The target is a rubrerythrin diiron-binding domain-containing protein from Lachnospiraceae, possibly a single domain of it, with the sequence: MTEEIKNIFMEAQKGELDAVIMYNMLADAMGSENKEIAESLRKIAKDEGKHAAIFKKLTGEAVVPDDAQAKYVCGLLPAIGAKTLFANMAKGEYDSIEKFKGLQDEYPELRVIVEDEPKHGDALIKMSEITG

The starting design is a 94-residue minibinder with the sequence: SSEEVEKEKKEISKIVISELKKMLPKLGDDEELKKEVRKLIKMAKDVLKDPEISLEDVFGYMIGVGMRYKQNEDLFKLFIELVKKMSEVIDLAQ

Folding the sequences together gives this model.
Amino acid sequence: MTEEIKNIFMEAQKGELDAVIMYNMLADAMGSENKEIAESLRKIAKDEGKHAAIFKKLTGEAVVPDDAQAKYVCGLLPAIGAKTLFANMAKGEYDSIEKFKGLQDEYPELRVIVEDEPKHGDALIKMSEITG
Amino acid sequence: SSEEVEKEKKEISKIVISELKKMLPKLGDDEELKKEVRKLIKMAKDVLKDPEISLEDVFGYMIGVGMRYKQNEDLFKLFIELVKKMSEVIDLAQ
């Protein structure tokens, strides 16, 4: 593994762990009134944790997550509403797999991640449609 | 009225321009972030000049920049405030 590819995977590993924090905090913010949405967000959080484990196995190193993304997203929720927030988050999920272009042949472990992220985008679009 | 909505769009665009200009010197040596903030300023100026240019475009782009630069605490606080103000004007237009 080259140092450049290791750095890509280290950054992706952190991004996935930050996303776990974000999706769980957002699920908490949706509350019992939006149970179906909260459950879907927690399911995405579990998938992001599985992806982080894949990257940890590839890099052999742990990374420390932070709550900066979670704080930003939870700040956006009351400012722009759930419908708009989920639509914008879906774009991020669809775009997230571009950085793995050309790496899947050497690192077939990435294929499950590339398959999952569009499904998370689809789930967020559905949450946006339910809201509102 | 649609005249009142257009007035509110122009007023918020001027606020966005002013606040982003104040933010620029605070961004240090982050040239990529400065480029994004300058692009947001230009988009907000275009809203003032051209009735075909949408406040929703500025709103959406600002959300994306905030997501990419979330570790910058001053930026994310300003962006949440500005996005909220734009959202209120966009909702009046609906």

The site is a largely helical surface that meets the binder's third and fourth helices. From helix 3, binder F59 rests on target I80 and T84, I63 on target N88, and M67 on target Y72 and V73. In the following loop, binder K70 lies against target A68 and Q69. From helix 4, binder F76 meets target Y72, I80 meets target Y72 and G75, V83 meets the target's own I80, and K84 meets target A79.

All structures and effects on binding described here come from computational prediction, not from laboratory measurement. Each design is made from the current lead, initially the starting design, and compared with it. Swaps always refer to binder residues.

The first swap, M67Y, replaces the methionine lying on target Y72 and V73. Predicted affinity after the swap stands below that of the current lead, and methionine stays. The variant cannot be placed reliably on the target, so its contacts are unknown. A rigid aromatic ring may fit poorly where a flexible chain can adapt.

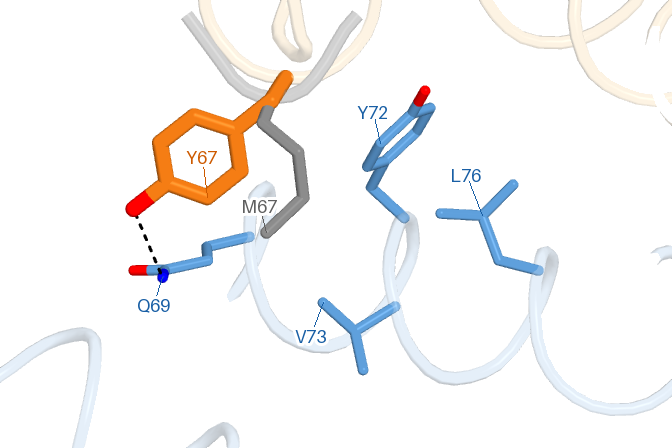
M67Y beside target Q69, Y72, V73 and L76, with the old side chain in gray, the new one in orange and target residues in blue. Here and below, any dashes link polar atoms that lie close in one sampled model; a bond that most other predictions lack is treated as absent in the text.

V83S puts a small polar residue in place of the helix 4 valine that rests on target I80. Relative to the current lead, predicted binding improves greatly, and the swap is carried forward. The serine only grazes target L76 and I80, while binder I80 gains a contact with target L76. Less bulk at position 83 may let the neighboring part of the helix settle closer.

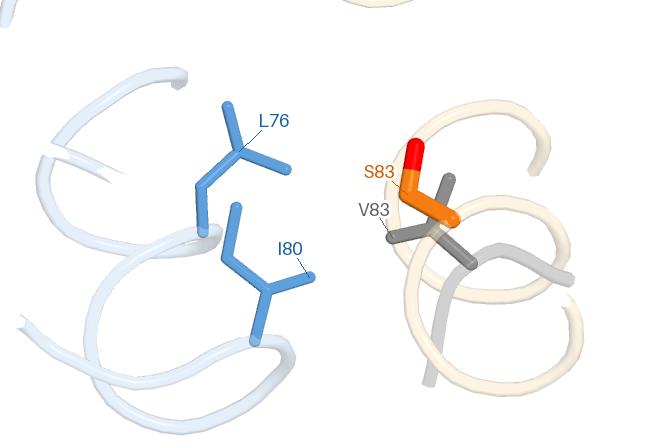
V83S with target L76 and I80.

G60D adds an acidic side chain to helix 3, where the glycine just brushes target N88. The variant shows essentially unchanged binding in the prediction and is not kept. The aspartate makes only glancing contact with target N88 and K91. It seems to sit at the rim, with room to spare but no useful pairing with the lysine's positive charge.

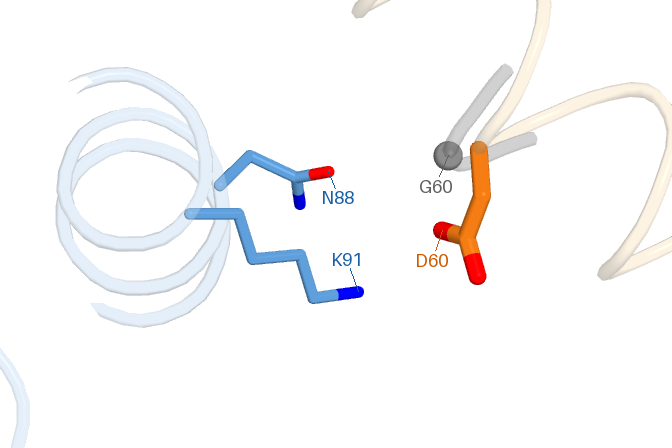
G60D with target N88 and K91.

I63V shortens the helix 3 isoleucine that leans on target N88. The swap is predicted to disfavor complex formation strongly, and isoleucine is retained. No dependable arrangement of the complex emerges. Since valine is also hydrophobic and branched, the extra reach of isoleucine may be what matters.

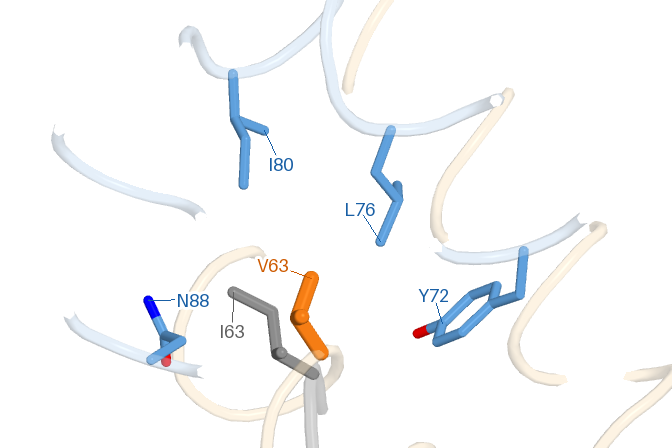
I63V with target Y72, L76, I80 and N88.

K70L changes the loop lysine, which in the current lead touches target A68 and lies near the like charge of target K14. Computed affinity falls far below that of the lead, so the swap is set aside. Leucine contacts target A68, Q69 and Y72 and removes the charge opposition, so the contacts do not explain the loss. Its branched bulk may be awkward in this loop.

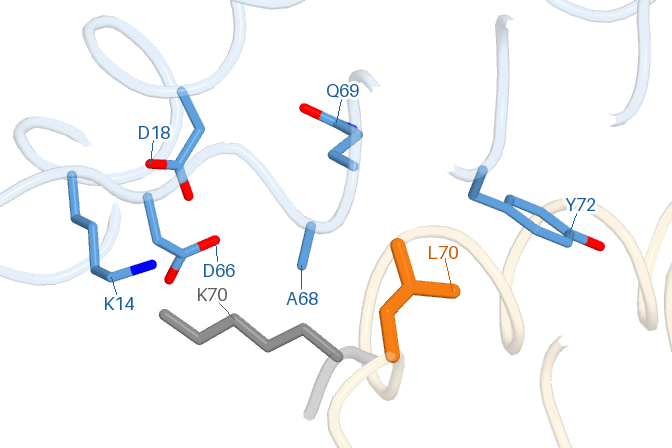
K70L with target K14, D18, D66, A68, Q69 and Y72.

The next design combines G60N and F76R. The glycine lightly touches target N88, and the phenylalanine lies on target A68 and Y72. Modelled binding improves greatly, and both swaps join V83S in the current lead. Binder N60 skims target N88 and K91, while R76 lies along target K71 and Y72 despite sharing the lysine's charge. Hydrogen bonds also appear between binder I63 and target Y72, through the backbone, and between binder Q71 and target D66. The interface may have reseated more favorably, though neither swap can be credited alone.

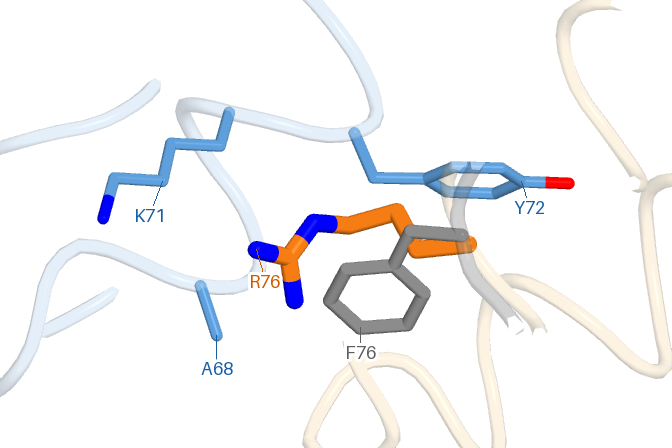
F76R with target A68, K71 and Y72.

F59Y and N60Y place adjacent tyrosines on helix 3, where the phenylalanine covers target I80 and T84 and the asparagine skims target N88 and K91. The variant shows poorer predicted binding, and neither swap is kept. Binder Y59 holds target I80 but loses T84, which binder Y60 only grazes. Binder S87 also loses a contact with target I80. The larger side chains may disturb this end of the interface, but their effects cannot be separated.

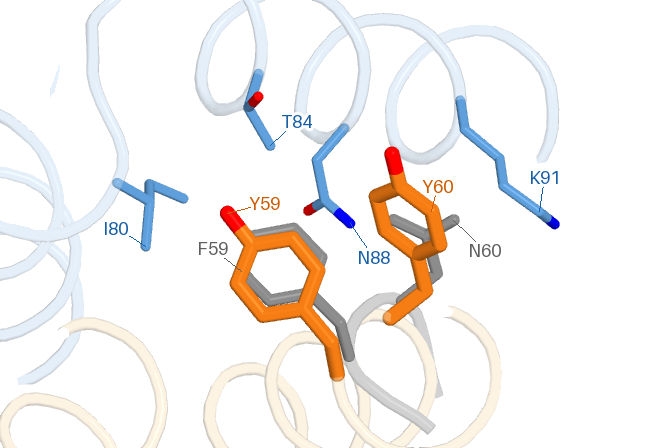
F59Y and N60Y with target I80, T84, N88 and K91.

I63V is now paired with R76W. The isoleucine touches target N88 and has a backbone hydrogen bond with target Y72, while the arginine lies along target K71 and Y72. The pair is expected to disfavor complex formation strongly and is dropped. Both new residues keep those partners, but binder M67 loses target V73. Because I63V alone carries a large penalty in the earlier lead, the result says little about tryptophan.

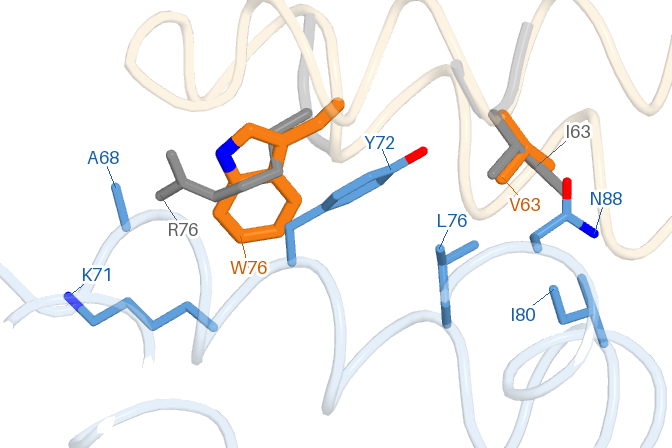
I63V and R76W with target A68, K71, Y72, L76, I80 and N88.

G66V introduces a branched side chain at a helix 3 glycine in faint contact with target Y72. Predicted affinity stands far below that of the current lead, which keeps its glycine. The variant has no trustworthy bound structure. One possibility is that the absence of a side chain leaves room for the target's tyrosine ring.

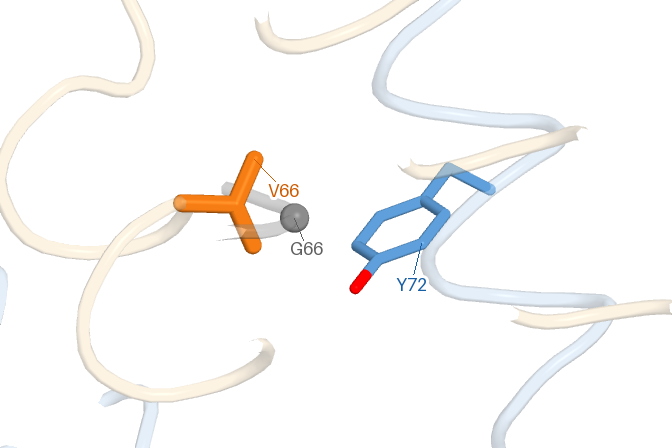
G66V with target Y72.

R76M substitutes an uncharged, flexible chain for the arginine beside target K71 and Y72. Relative to the current lead, computed binding deteriorates, and arginine stays. Methionine keeps the contact with target Y72 but loses K71. Arginine's reach and its packing against the lysine apparently outweigh any repulsion between their charges.

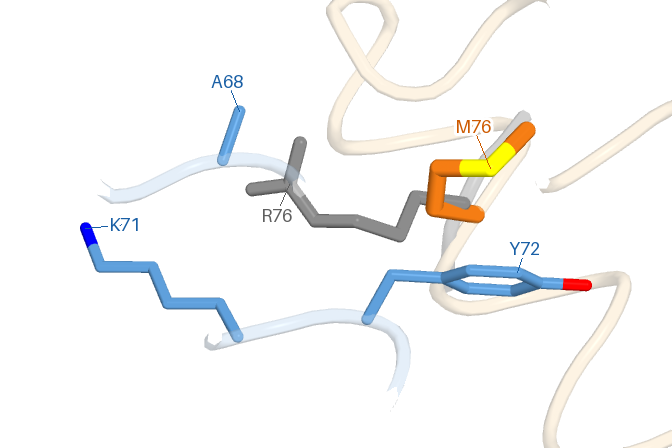
R76M with target A68, K71 and Y72.

F79K replaces a helix 4 phenylalanine that has only marginal contact with target Y72. The variant shows much poorer predicted binding and is not adopted. Its position on the target is uncertain. With so little direct contact to lose, the phenylalanine may serve mainly to support the binder's own hydrophobic packing, a role ill suited to a charged residue.

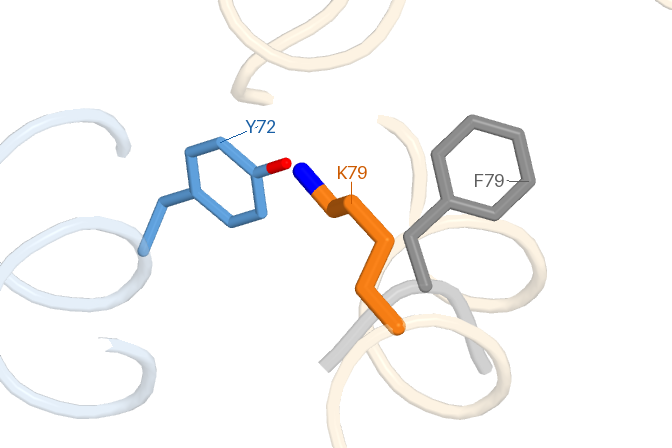
F79K laid onto the earlier design's pose, with target Y72.

G66Y places an aromatic ring at the glycine next to target Y72. The swap is predicted to weigh heavily against complex formation, and the lead is unchanged. Two tyrosines can stack, but no reliable pose supports that here. The added ring may instead compete for space with the target's.

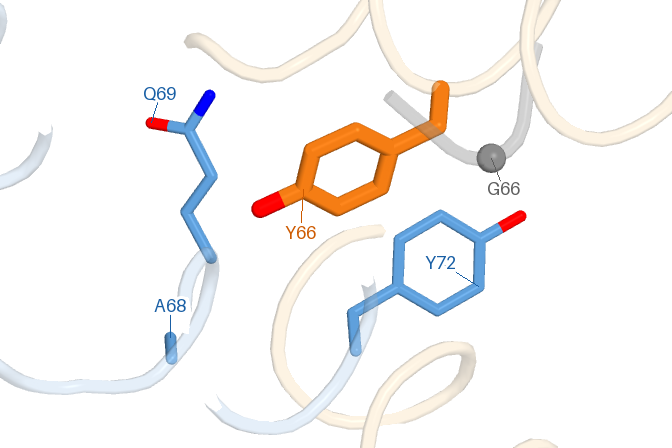
G66Y with target A68, Q69 and Y72.

G66S gives the same glycine, at the edge of target Y72, a small polar side chain. Modelled affinity lies far below that of the current lead, and glycine remains. The bound arrangement is again unresolved. That even serine is so costly suggests very little clearance, or a local geometry that depends on glycine.

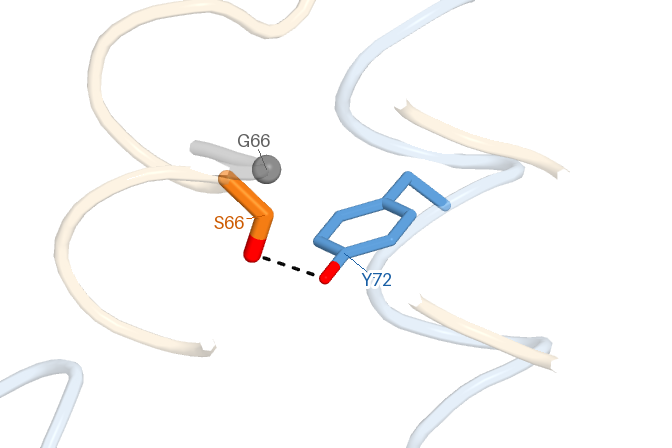
G66S with target Y72.

G66L exchanges that glycine beside target Y72 for leucine, a hydrophobic residue that readily forms helices. Predicted binding deteriorates sharply, and the swap is discarded. This variant also lacks a credible placement. Aliphatic, aromatic and polar replacements all fare alike, which points to a shortage of space more than to polarity or helix stability.

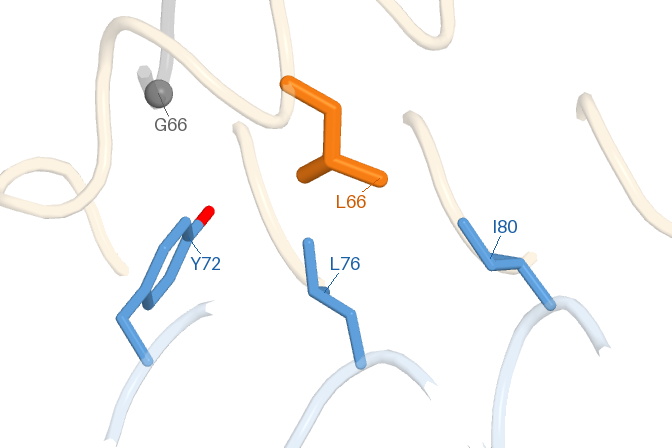
G66L with target Y72, L76 and I80.

I80D puts a carboxylate in place of the binder's helix 4 isoleucine, which spans target Y72, G75 and L76. The variant shows far poorer computed binding and is not retained. Its contacts cannot be assigned with confidence. Aspartate probably gives up hydrophobic packing while bringing a charge onto a patch with nothing to balance it.

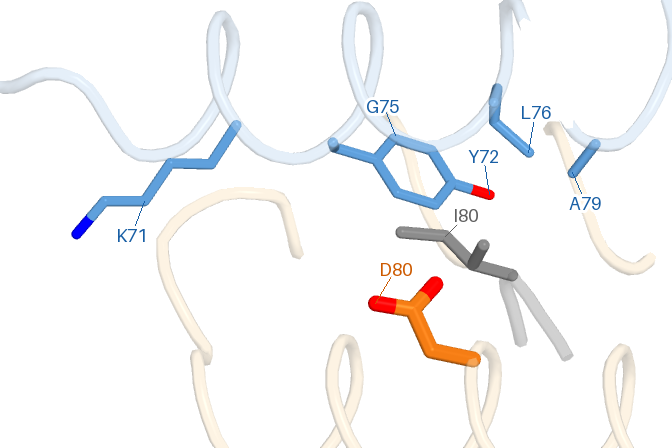
I80D laid onto the earlier design's pose, with target K71, Y72, G75, L76 and A79.

R76M and K84V together alter helix 4, where the arginine meets target K71 and Y72 and the lysine meets target A79. The combination is expected to disfavor complex formation strongly, and the lead stands. Binder M76 touches only target Y72, and binder V84 still reaches target A79. The backbone hydrogen bond between binder I63 and target Y72 disappears, as does the contact of binder S87 with target I80. The loss exceeds that of R76M alone, suggesting that valine adds a cost, at least in this pairing.

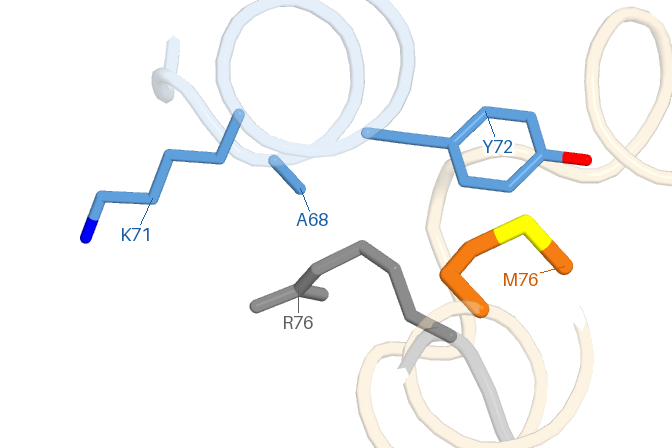
R76M with target A68, K71 and Y72.

F59N and I80Y change both contact helices. Binder F59 lies on target I80 and T84, and binder I80 on target Y72, G75 and L76. Predicted affinity after the swaps stands far below that of the current lead, and both are dropped. The asparagine finds no consistent partner, and the tyrosine meets target A79 instead of the former patch. Binder I63 gains target I80 but loses its backbone hydrogen bond with target Y72, and binder R76 parts from target K71. The interface appears to shift, and either swap could be responsible.

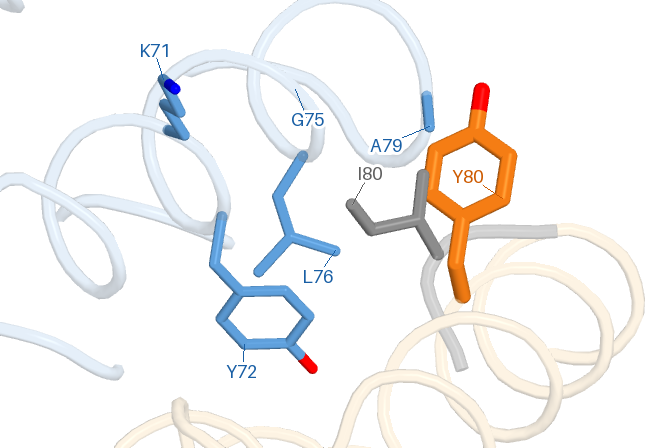
I80Y with target K71, Y72, G75, L76 and A79.

K70A trims the loop lysine, now resting on target A68 and Q69, to a methyl side chain. Relative to the current lead, predicted binding improves, and the swap is kept. Alanine preserves both contacts, and binder M67 gains a backbone hydrogen bond with target Q69. Leucine also removes the charge yet fares much worse in an earlier lead, so small size is the likelier advantage, perhaps letting the loop approach more closely.

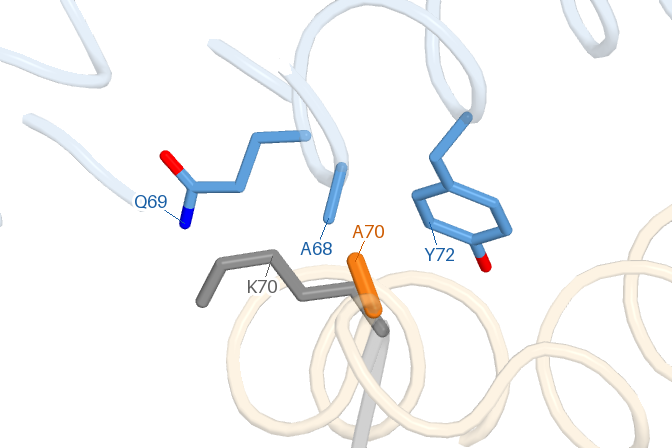
K70A with target A68, Q69 and Y72.

The best design overall carries G60N, K70A, F76R and V83S. Its interface is modelled with confidence, and its predicted binding is far better than that of the starting design. Its sequence is: SSEEVEKEKKEISKIVISELKKMLPKLGDDEELKKEVRKLIKMAKDVLKDPEISLEDVFNYMIGVGMRYAQNEDLRKLFIELSKKMSEVIDLAQ

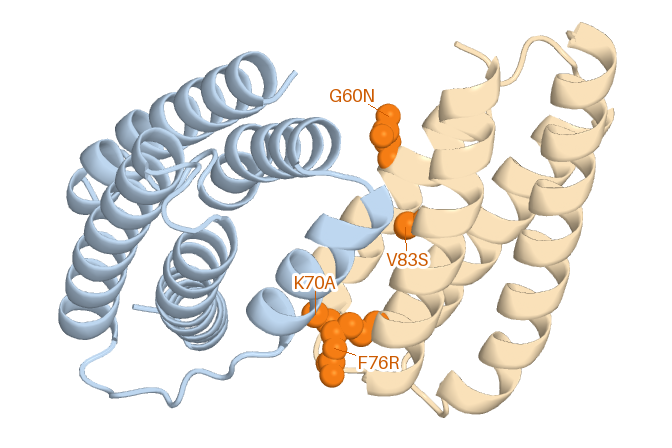
The whole final complex, with the target in pale blue, the binder in pale orange and side chains that differ from the start as orange spheres.

For this target, the predictions favor a hydrophobic binder face built around target Y72 and extending toward target I80 and N88. Binder F59 covers target I80 and T84, and binder I63 meets target N88. The flexible binder M67 fits against target M22, Y72 and V73, and binder I80 spans target Y72, G75 and L76. Backbone hydrogen bonds link binder positions 63 and 67 to target Y72 and Q69, respectively. Around these, the predictions prefer arginine to methionine at binder position 76, despite the nearby positive charge, and support keeping binder F79 and, less certainly, K84.

Elsewhere on the binder they favor small residues: glycine at 66, alanine at 70 and serine at 83. Position 60 accommodates glycine, aspartate or asparagine. The changes to avoid, by these predictions, are a side chain at 66, shortening at 63, tyrosine at 67, leucine at 70, and charged replacements such as lysine at 79 or aspartate at 80.